Sequence edits in a minibinder against interleukin-18-binding protein

The target was interleukin-18-binding protein from Salamandroidea, possibly a single domain of it.

Target sequence: MLLSLGLMLLVAACSGAPSSGSGVFIKFGPKIISPTNRTITPASDAEFQITCQANCSWEDLHLIYWLVNGTFVEDLYPDGRVSEGAPRNVPTRPFFIVESTLSFRSLSIREFRSNFTCVVQDPSGVDNRNFTLRRPPSSPKGLAHFDGNQKSTRLEPM

Starting binder: MSVEEIFENIKKRLENMLEQAKQQSPDQEEFFKKLMEKFKKKAEKYLRKVLEESGASEEEIEEQLELAEDLFDEYEEKLKEIFEEAKKQ

In silico complex, binder last:
């Protein structure tokens, strides 16, 4: 698994995009719309979730899923400490919102060193977005745990 | 969407997966097999849904699902051939 999924996705992106210039109703490639920030700071290293949302022009025949360092979540975390919920469709717009939620029962150093990739694909194309986690600021109640980095310099968990 | 259009779009997605796989080293074979299996489950569920909504008999539904299964089996074999050829490099 040394060859990253990012290389595979880059090759797919370079293979050519569908052309769309007509003024009629056409199927657009999927687009990830959330989260907008590529670096996410959990509030603590306890229970945490990331939800990936995408616009799709297909009601069905889409896949949305998470990869951790290029590996399917269930293969890397068979015990379910990190798990992916069933995809959800939200058909409240002219396009379909599809989402997949990555759930963490706890966060360890492993997750703070990992790349989390949301991938969405349908017959019209593919989109992906890479996320990393940044450690939360030191907790006042975290008295027993020192890792040598006690300053919080980020002000934008918006 | 018609059944014929569904099969056309399934095939298009499978062709795209094969093209992506041709660009990968042999250690990616299990990833693509699992991706194809995930897509198969989604596609068969959708095909059944559309056929049920159109009033198809259970016999017709099973026939169409069998055709979809055959199509996925064909592309799983093509995927295997791609990675077998890559190992010869």
């Amino acid at each position: 698994m040394l060859l990253s999924l990012g290389l595979m996705l880059l090759v797919a992106a370079c293979s050519g995009a569908p052309s769309s210039g007509s003024g009629v109703f056409i199927k657009f490639g999927p687009k990830i719309i959330s989260p907008t920030n590529r670096t996410i700071t959990p509030a603590s290293d306890a229970e945490f979730q990331i939800t990936c949302q995408a616009n799709c022009s297909w009601e069905d025949l889409h896949l949305i899923y998470w990869l951790v360092n290029g590996t399917f979540v269930e293969d890397l975390y068979p015990d379910g400490r990190v798990s992916e919920g069933a995809p959800r469709n939200v058909p409240t717009r002219p396009f379909f919102i599809v989402e997949s939620t990555l759930s963490f029962r706890s966060l360890s150093i492993r997750e703070f060193r990992s790349n989390f990739t949301c991938v969405v694909q349908d017959p019209s194309g593919v989109d992906n977005r890479n996320f990393t986690l940044r450690r939360p600021p030191s907790s006042p109640k975290g008295l027993a745990h020192f890792d040598g980095n006690q300053k919080s310099t980020r002000l934008e968990p918006m | 969407m018609s059944v014929e259009e569904i099969f056309e779009n399934i095939k298009k997605r499978l062709e795209n997966m094969l093209e992506q796989a041709k660009q990968q080293s042999p250690d990616q074979e299990e990833f693509f097999k699992k991706l194809m299996e995930k897509f198969k489950k989604k596609a068969e569920k959708y095909l059944r849904k559309v056929l049920e909504e159109s009033g198809a008999s259970e016999e017709e539904i099973e026939e169409q699902l069998e055709l979809a299964e055959d199509l996925f089996d064909e592309y799983e074999e093509k995927l295997k051939e791609i990675f077998e050829e890559a190992k010869k490099q």

All structures and binding effects are computed predictions rather than measurements, and may be mistaken.

The first step, K12Q in helix 1, improved predicted binding over the starting design and became the reference. K12 had only grazed target P123, and Q12 made no lasting contact. The binder shifted and its M1 reached target L61, but the edited residue's own contacts did not explain the gain.

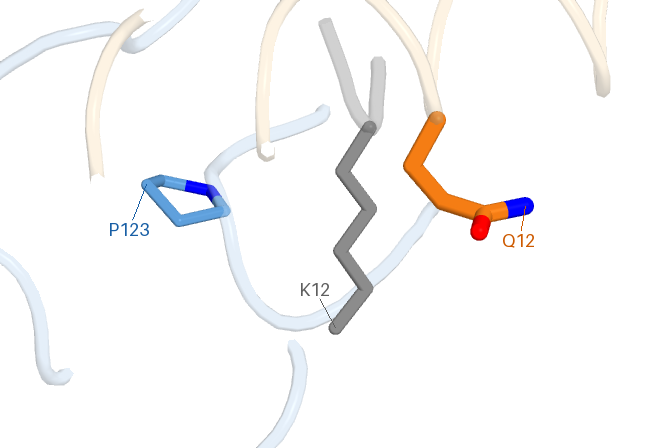
K12Q near target P123, with the old side chain gray, the new one orange and target residues blue. Here and below, any dashes link polar atoms that lie close in one sampled model; a bond that most other predictions lack is treated as absent in the text.

N9A/K22R/Y46F left predicted binding essentially unchanged and was not kept. In helix 1, A9 retained the asparagine's contact with target P123 and added W58, while position 22 stayed clear of the target. In helix 2, F46 lay against target D60 and L61 as tyrosine had, suggesting that the hydroxyl was dispensable.

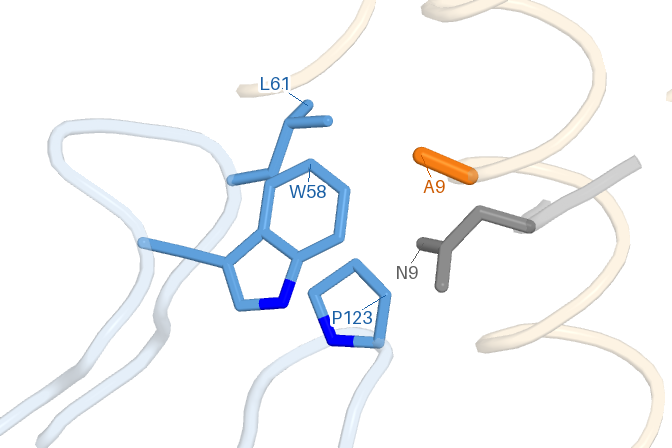
N9A with target W58, L61 and P123.

N16M, in helix 1, was predicted to be damaging and was discarded. Neither side chain held a steady contact. The binder moved, and its M1 and K42 left target L61, so the cost may have been indirect.

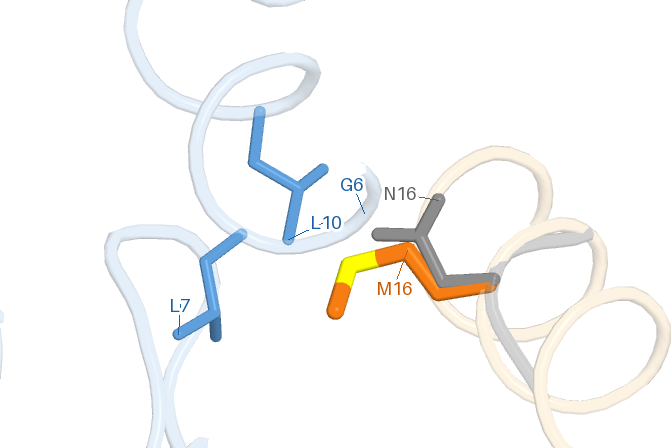
N16M with target G6, L7 and L10.

K34L/L35I/Y46E underperformed severely in silico and was dropped. The complex could not be modelled reliably, leaving the new contacts unknown. The edits removed the salt bridges from K34 to target E74 and D75, reshaped the residue facing target Y65 and F72, and put an acid where target D60 could repel it.

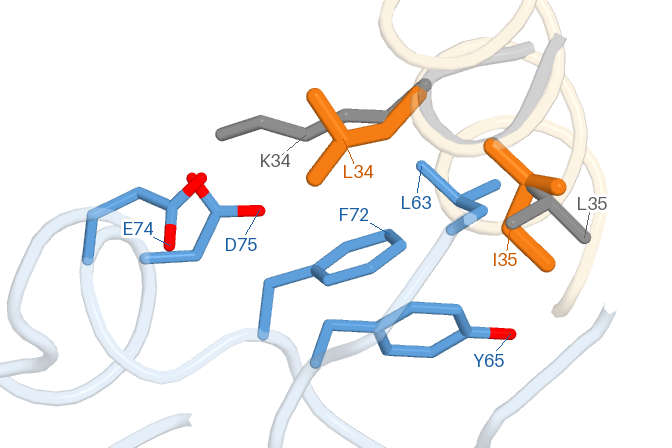
K34L/L35I, overlaid on the earlier pose, with target L63, Y65, F72, E74 and D75.

L35I alone was predicted to bind far more weakly and was also rejected. Isoleucine still met target Y65 and F72, but binder R13 lost a hydrogen bond to target Q121, and binder K34 fitted less closely against target D75. Branching next to the backbone may suit this helix 2 site poorly, and could account for much of the preceding loss.

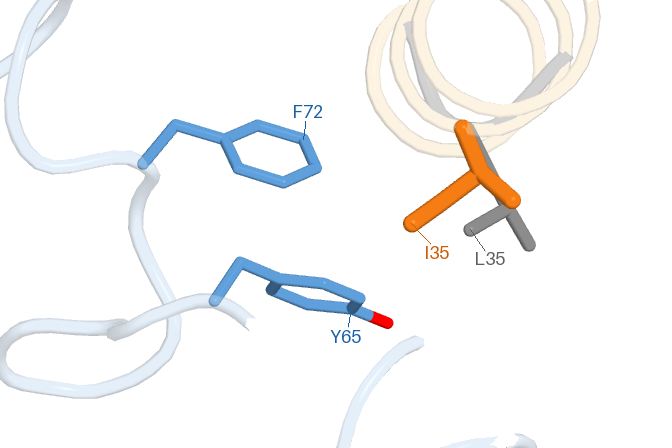
L35I with target Y65 and F72.

R13L/K34R/L35F was computed to be strongly unfavorable, and the reference stood. L13 reached target P123 but gave up the arginine's hydrogen bonds to target Q121 and the L61 backbone. R34 bridged to target D75 but no longer E74. The larger F35 extended to target L63 and Q121, and the binder shifted. Lost polar bonds or crowding could each have contributed.

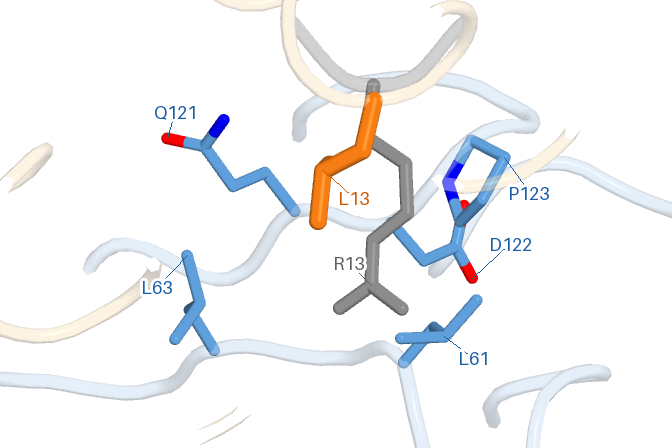
R13L with target L61, L63, Q121, D122 and P123.

R13W/K38R/Y46Q outperformed the reference in silico and replaced it. W13 also lacked the arginine's hydrogen bonds, but its broad ring covered target L63, Q121, D122 and P123, plausibly burying enough nonpolar surface to compensate. Binder Q12 now touched target P123, and binder N16 hydrogen-bonded to that residue's backbone. In helix 2, R38 kept a salt bridge to target E74 and added E84, while binder K34 lost its bridge to E74. Q46 retained the tyrosine's partners. No single edit could be credited.

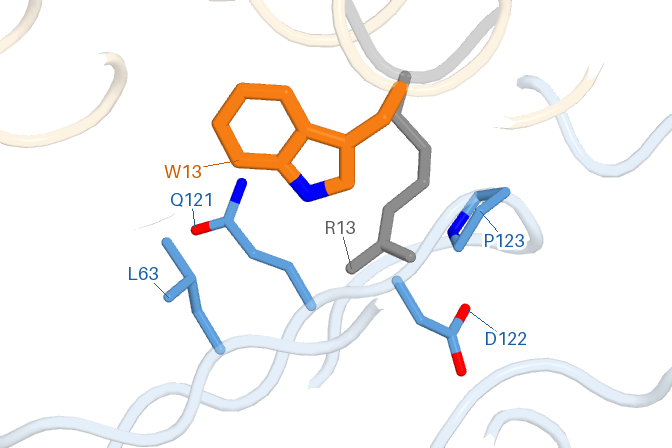
R13W with target L63, Q121, D122 and P123.

N9A/R38K/Q46F was predicted to bind more tightly and became the reference. Restoring K38 gave up target E84, but binder K34 regained its bridge to target E74. A9 still touched target W58 and P123, and F46 target D60 and L61. Less polar side chains may suit these largely hydrophobic surfaces, although the same two residues had brought no gain in the second step.

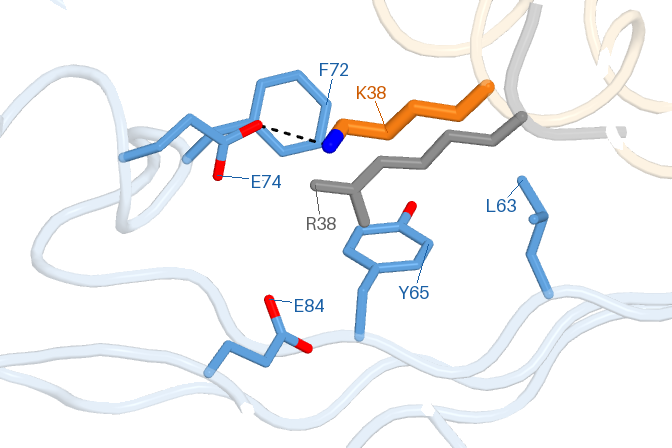
R38K with target L63, Y65, F72, E74 and E84.

D27E/F39V/F46W was predicted to be tolerated but was not adopted. The loop residue E27 reached target M1. In helix 2, V39 gave up most of the phenylalanine's contact with target L61 and L63, whereas W46 added target W58 and binder W13 gained contacts. These changes may have offset one another.

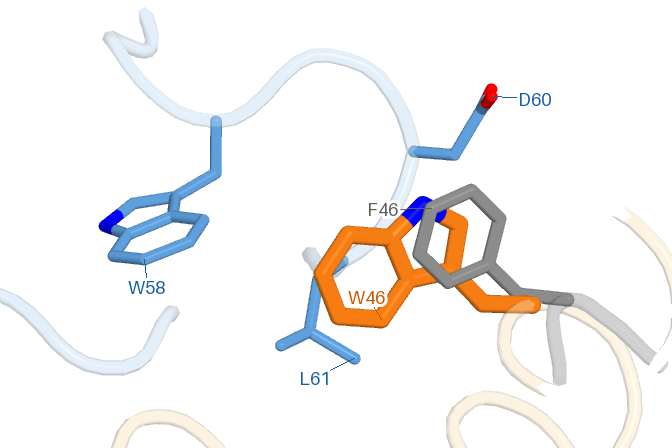
F46W with target W58, D60 and L61.

Q12A/F31H/K42Y sharply reduced predicted binding and was discarded. A12 only brushed target P123. In helix 2, H31 stayed against target L67 and F72 but was more polar than phenylalanine. Y42 hydrogen-bonded to the backbone of target D60 and H62, yet lacked the lysine's charge and its contact with target L63. The loss could not be assigned to one edit.

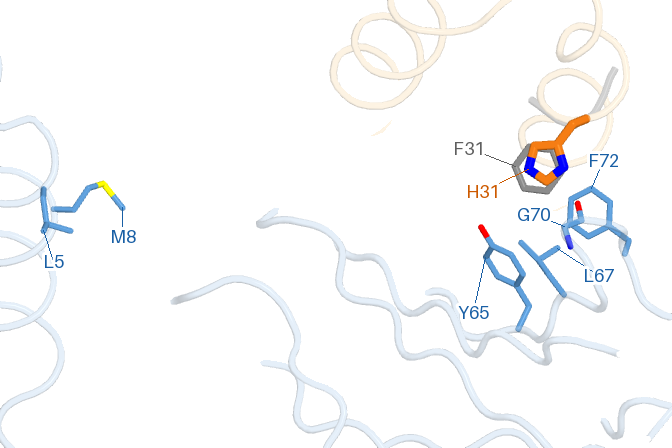
F31H with target Y65, L67, G70 and F72.

With K38R alone, predicted binding was about the same, so lysine stayed. Arginine again added a bridge to target E84 while binder K34 lost its bridge to target E74, apparently an even trade. This suggested that the gain from N9A/R38K/Q46F arose mainly at position 9, position 46 or both.

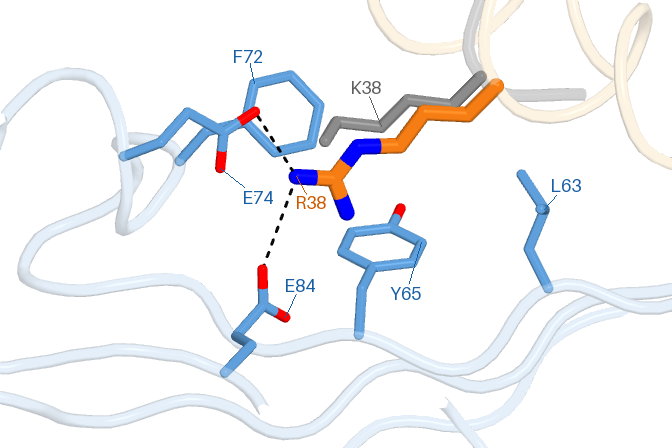
K38R with target L63, F72, E74 and E84.

F31Q/L35A/A43S was computed to be neutral and was not carried forward. Both Q31 and A35 let go of target F72, but Q31 hydrogen-bonded to target Y65. S43, like alanine, hardly reached target L61. In the shifted complex, binder W13 and N16 formed hydrogen bonds to target Q121 and D122, respectively, perhaps compensating. Position 31 therefore did not strictly require a ring, nor position 35 a large side chain.

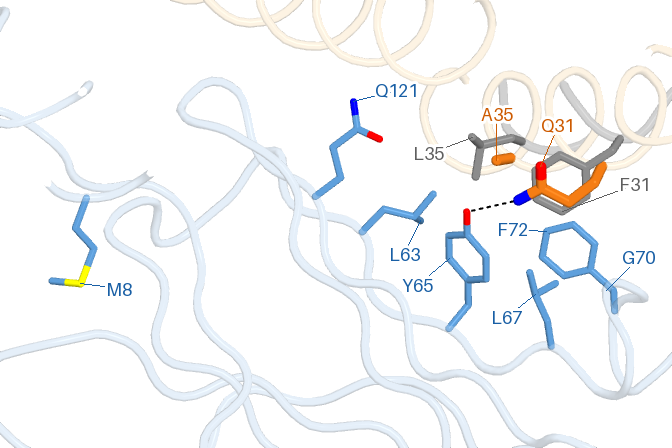
F31Q/L35A with target Y65, L67, F72 and Q121.

A9P/L35Y/A43T was predicted to bind more weakly and was dropped. P9 kept the alanine's contacts, although proline tends to distort helices, and T43 remained marginal. Y35 hydrogen-bonded to target Q121 and reached L63 but left F72. The binder shifted, and its Q12 and N16 disengaged from target P123, consistent with either helix strain or excess bulk.

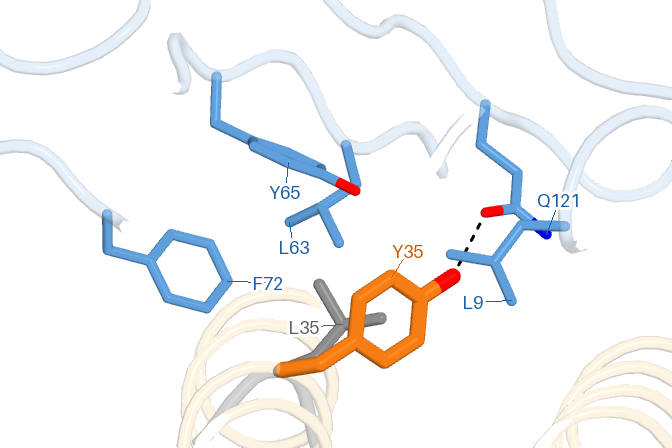
L35Y with target L63, Y65, F72 and Q121.

W13R/N16H/F46Y underperformed in silico, leaving the reference in place. R13 hydrogen-bonded to the backbone of target D122 and G125 but lost the tryptophan's broad coverage. H16 lacked the asparagine's bond to target P123, while Y46 kept the phenylalanine's partners. The weakened grip of helix 1 was a plausible cause.

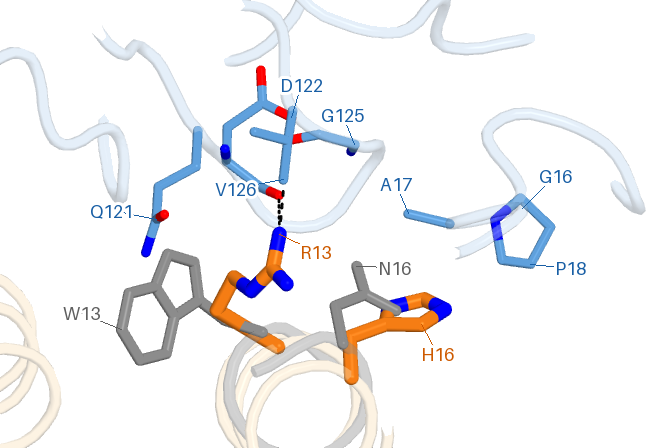
W13R/N16H with target Q121, D122, G125 and V126.

W13R/Q28M/K42E was predicted to be highly damaging and was rejected. R13 touched target Q121 and D122 but no longer L63 or P123, and position 28 made no steady contact before or after. E42 lost the lysine's hydrogen bonds to target H62 and brought negative charge toward the region around target D60, which may have deepened the loss.

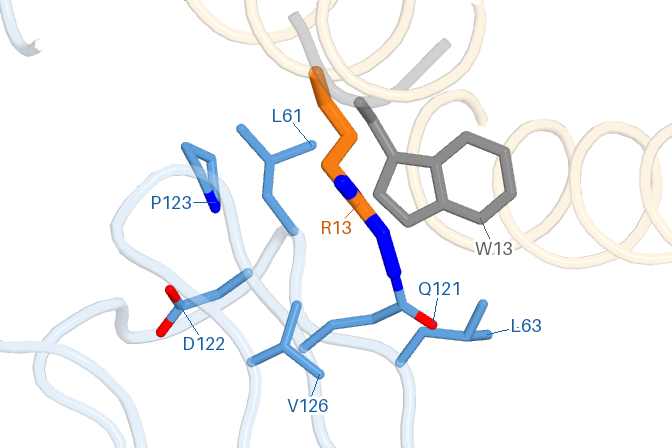
W13R with target L61, L63, Q121, D122 and P123.

S25P/D27E/Q28K had little effect on predicted binding and was not kept. Loop positions 25 and 27 remained away from the target. K28, early in helix 2, gained a hydrogen bond to the backbone of target G70 without evident benefit.

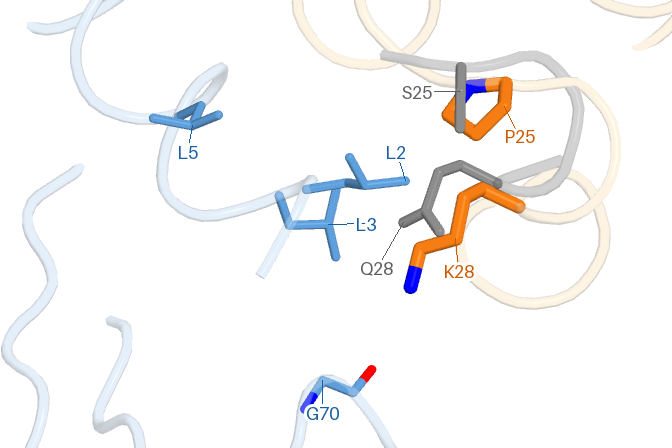
Q28K/S25P with target L2, L3, L5 and G70.

A9L/K38G/F46M greatly reduced predicted binding and was discarded. The larger L9 added target L61, while the binder shifted and its M1 left target W58. M46 kept the phenylalanine's partners. G38 surrendered the lysine's contact with target F72 and its bridge to E74, which binder K34 also lost. Glycine also destabilizes helices, making it a likely, though unproven, contributor.

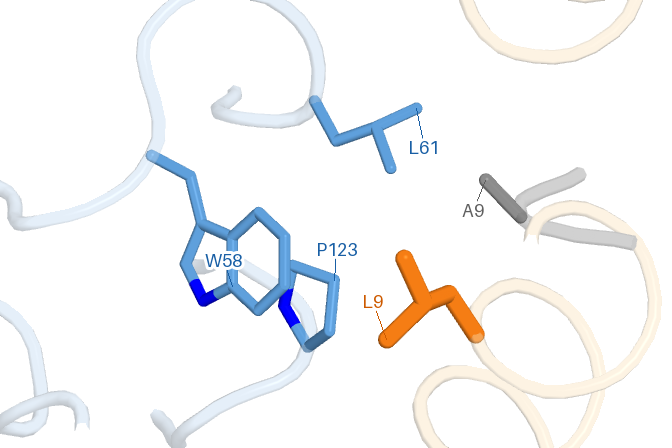
A9L with target W58, L61 and P123.

The best design was the reference established in the eighth step. It differed from the start by N9A/K12Q/R13W/Y46F and was predicted to bind far more tightly, with a confidently modelled interface.

Final binder: MSVEEIFEAIKQWLENMLEQAKQQSPDQEEFFKKLMEKFKKKAEKFLRKVLEESGASEEEIEEQLELAEDLFDEYEEKLKEIFEEAKKQ

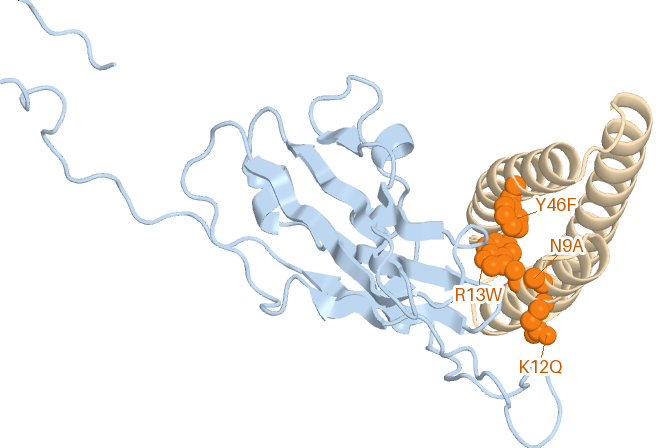
The final complex, with the target pale blue, the binder pale orange and side chains differing from the start as orange spheres.

On helix 1, the predictions favor a broad aromatic residue, W13, across target L63 and Q121 to P123. Around it, a small A9 sits against target W58 and P123, Q12 touches P123, and N16 hydrogen-bonds to the P123 backbone. On helix 2, they favor F31 and L35 against the target's Y65, L67 and F72 patch, although glutamine and alanine were tolerated there together, and F39 and an aromatic residue at 46 near target L61. Positive side chains complete the interface, with K34 and lysine or arginine at 38 facing target E74 and D75, and K42 bonding to target H62.

The clearest edits to avoid, each unfavorable in silico on its own, are L35I and N16M. Aromatic residues at 35, proline or leucine at 9, glycine at 38, replacement of K42 or W13, and glutamate at 46 also accompanied predicted losses, but only in combination with other edits.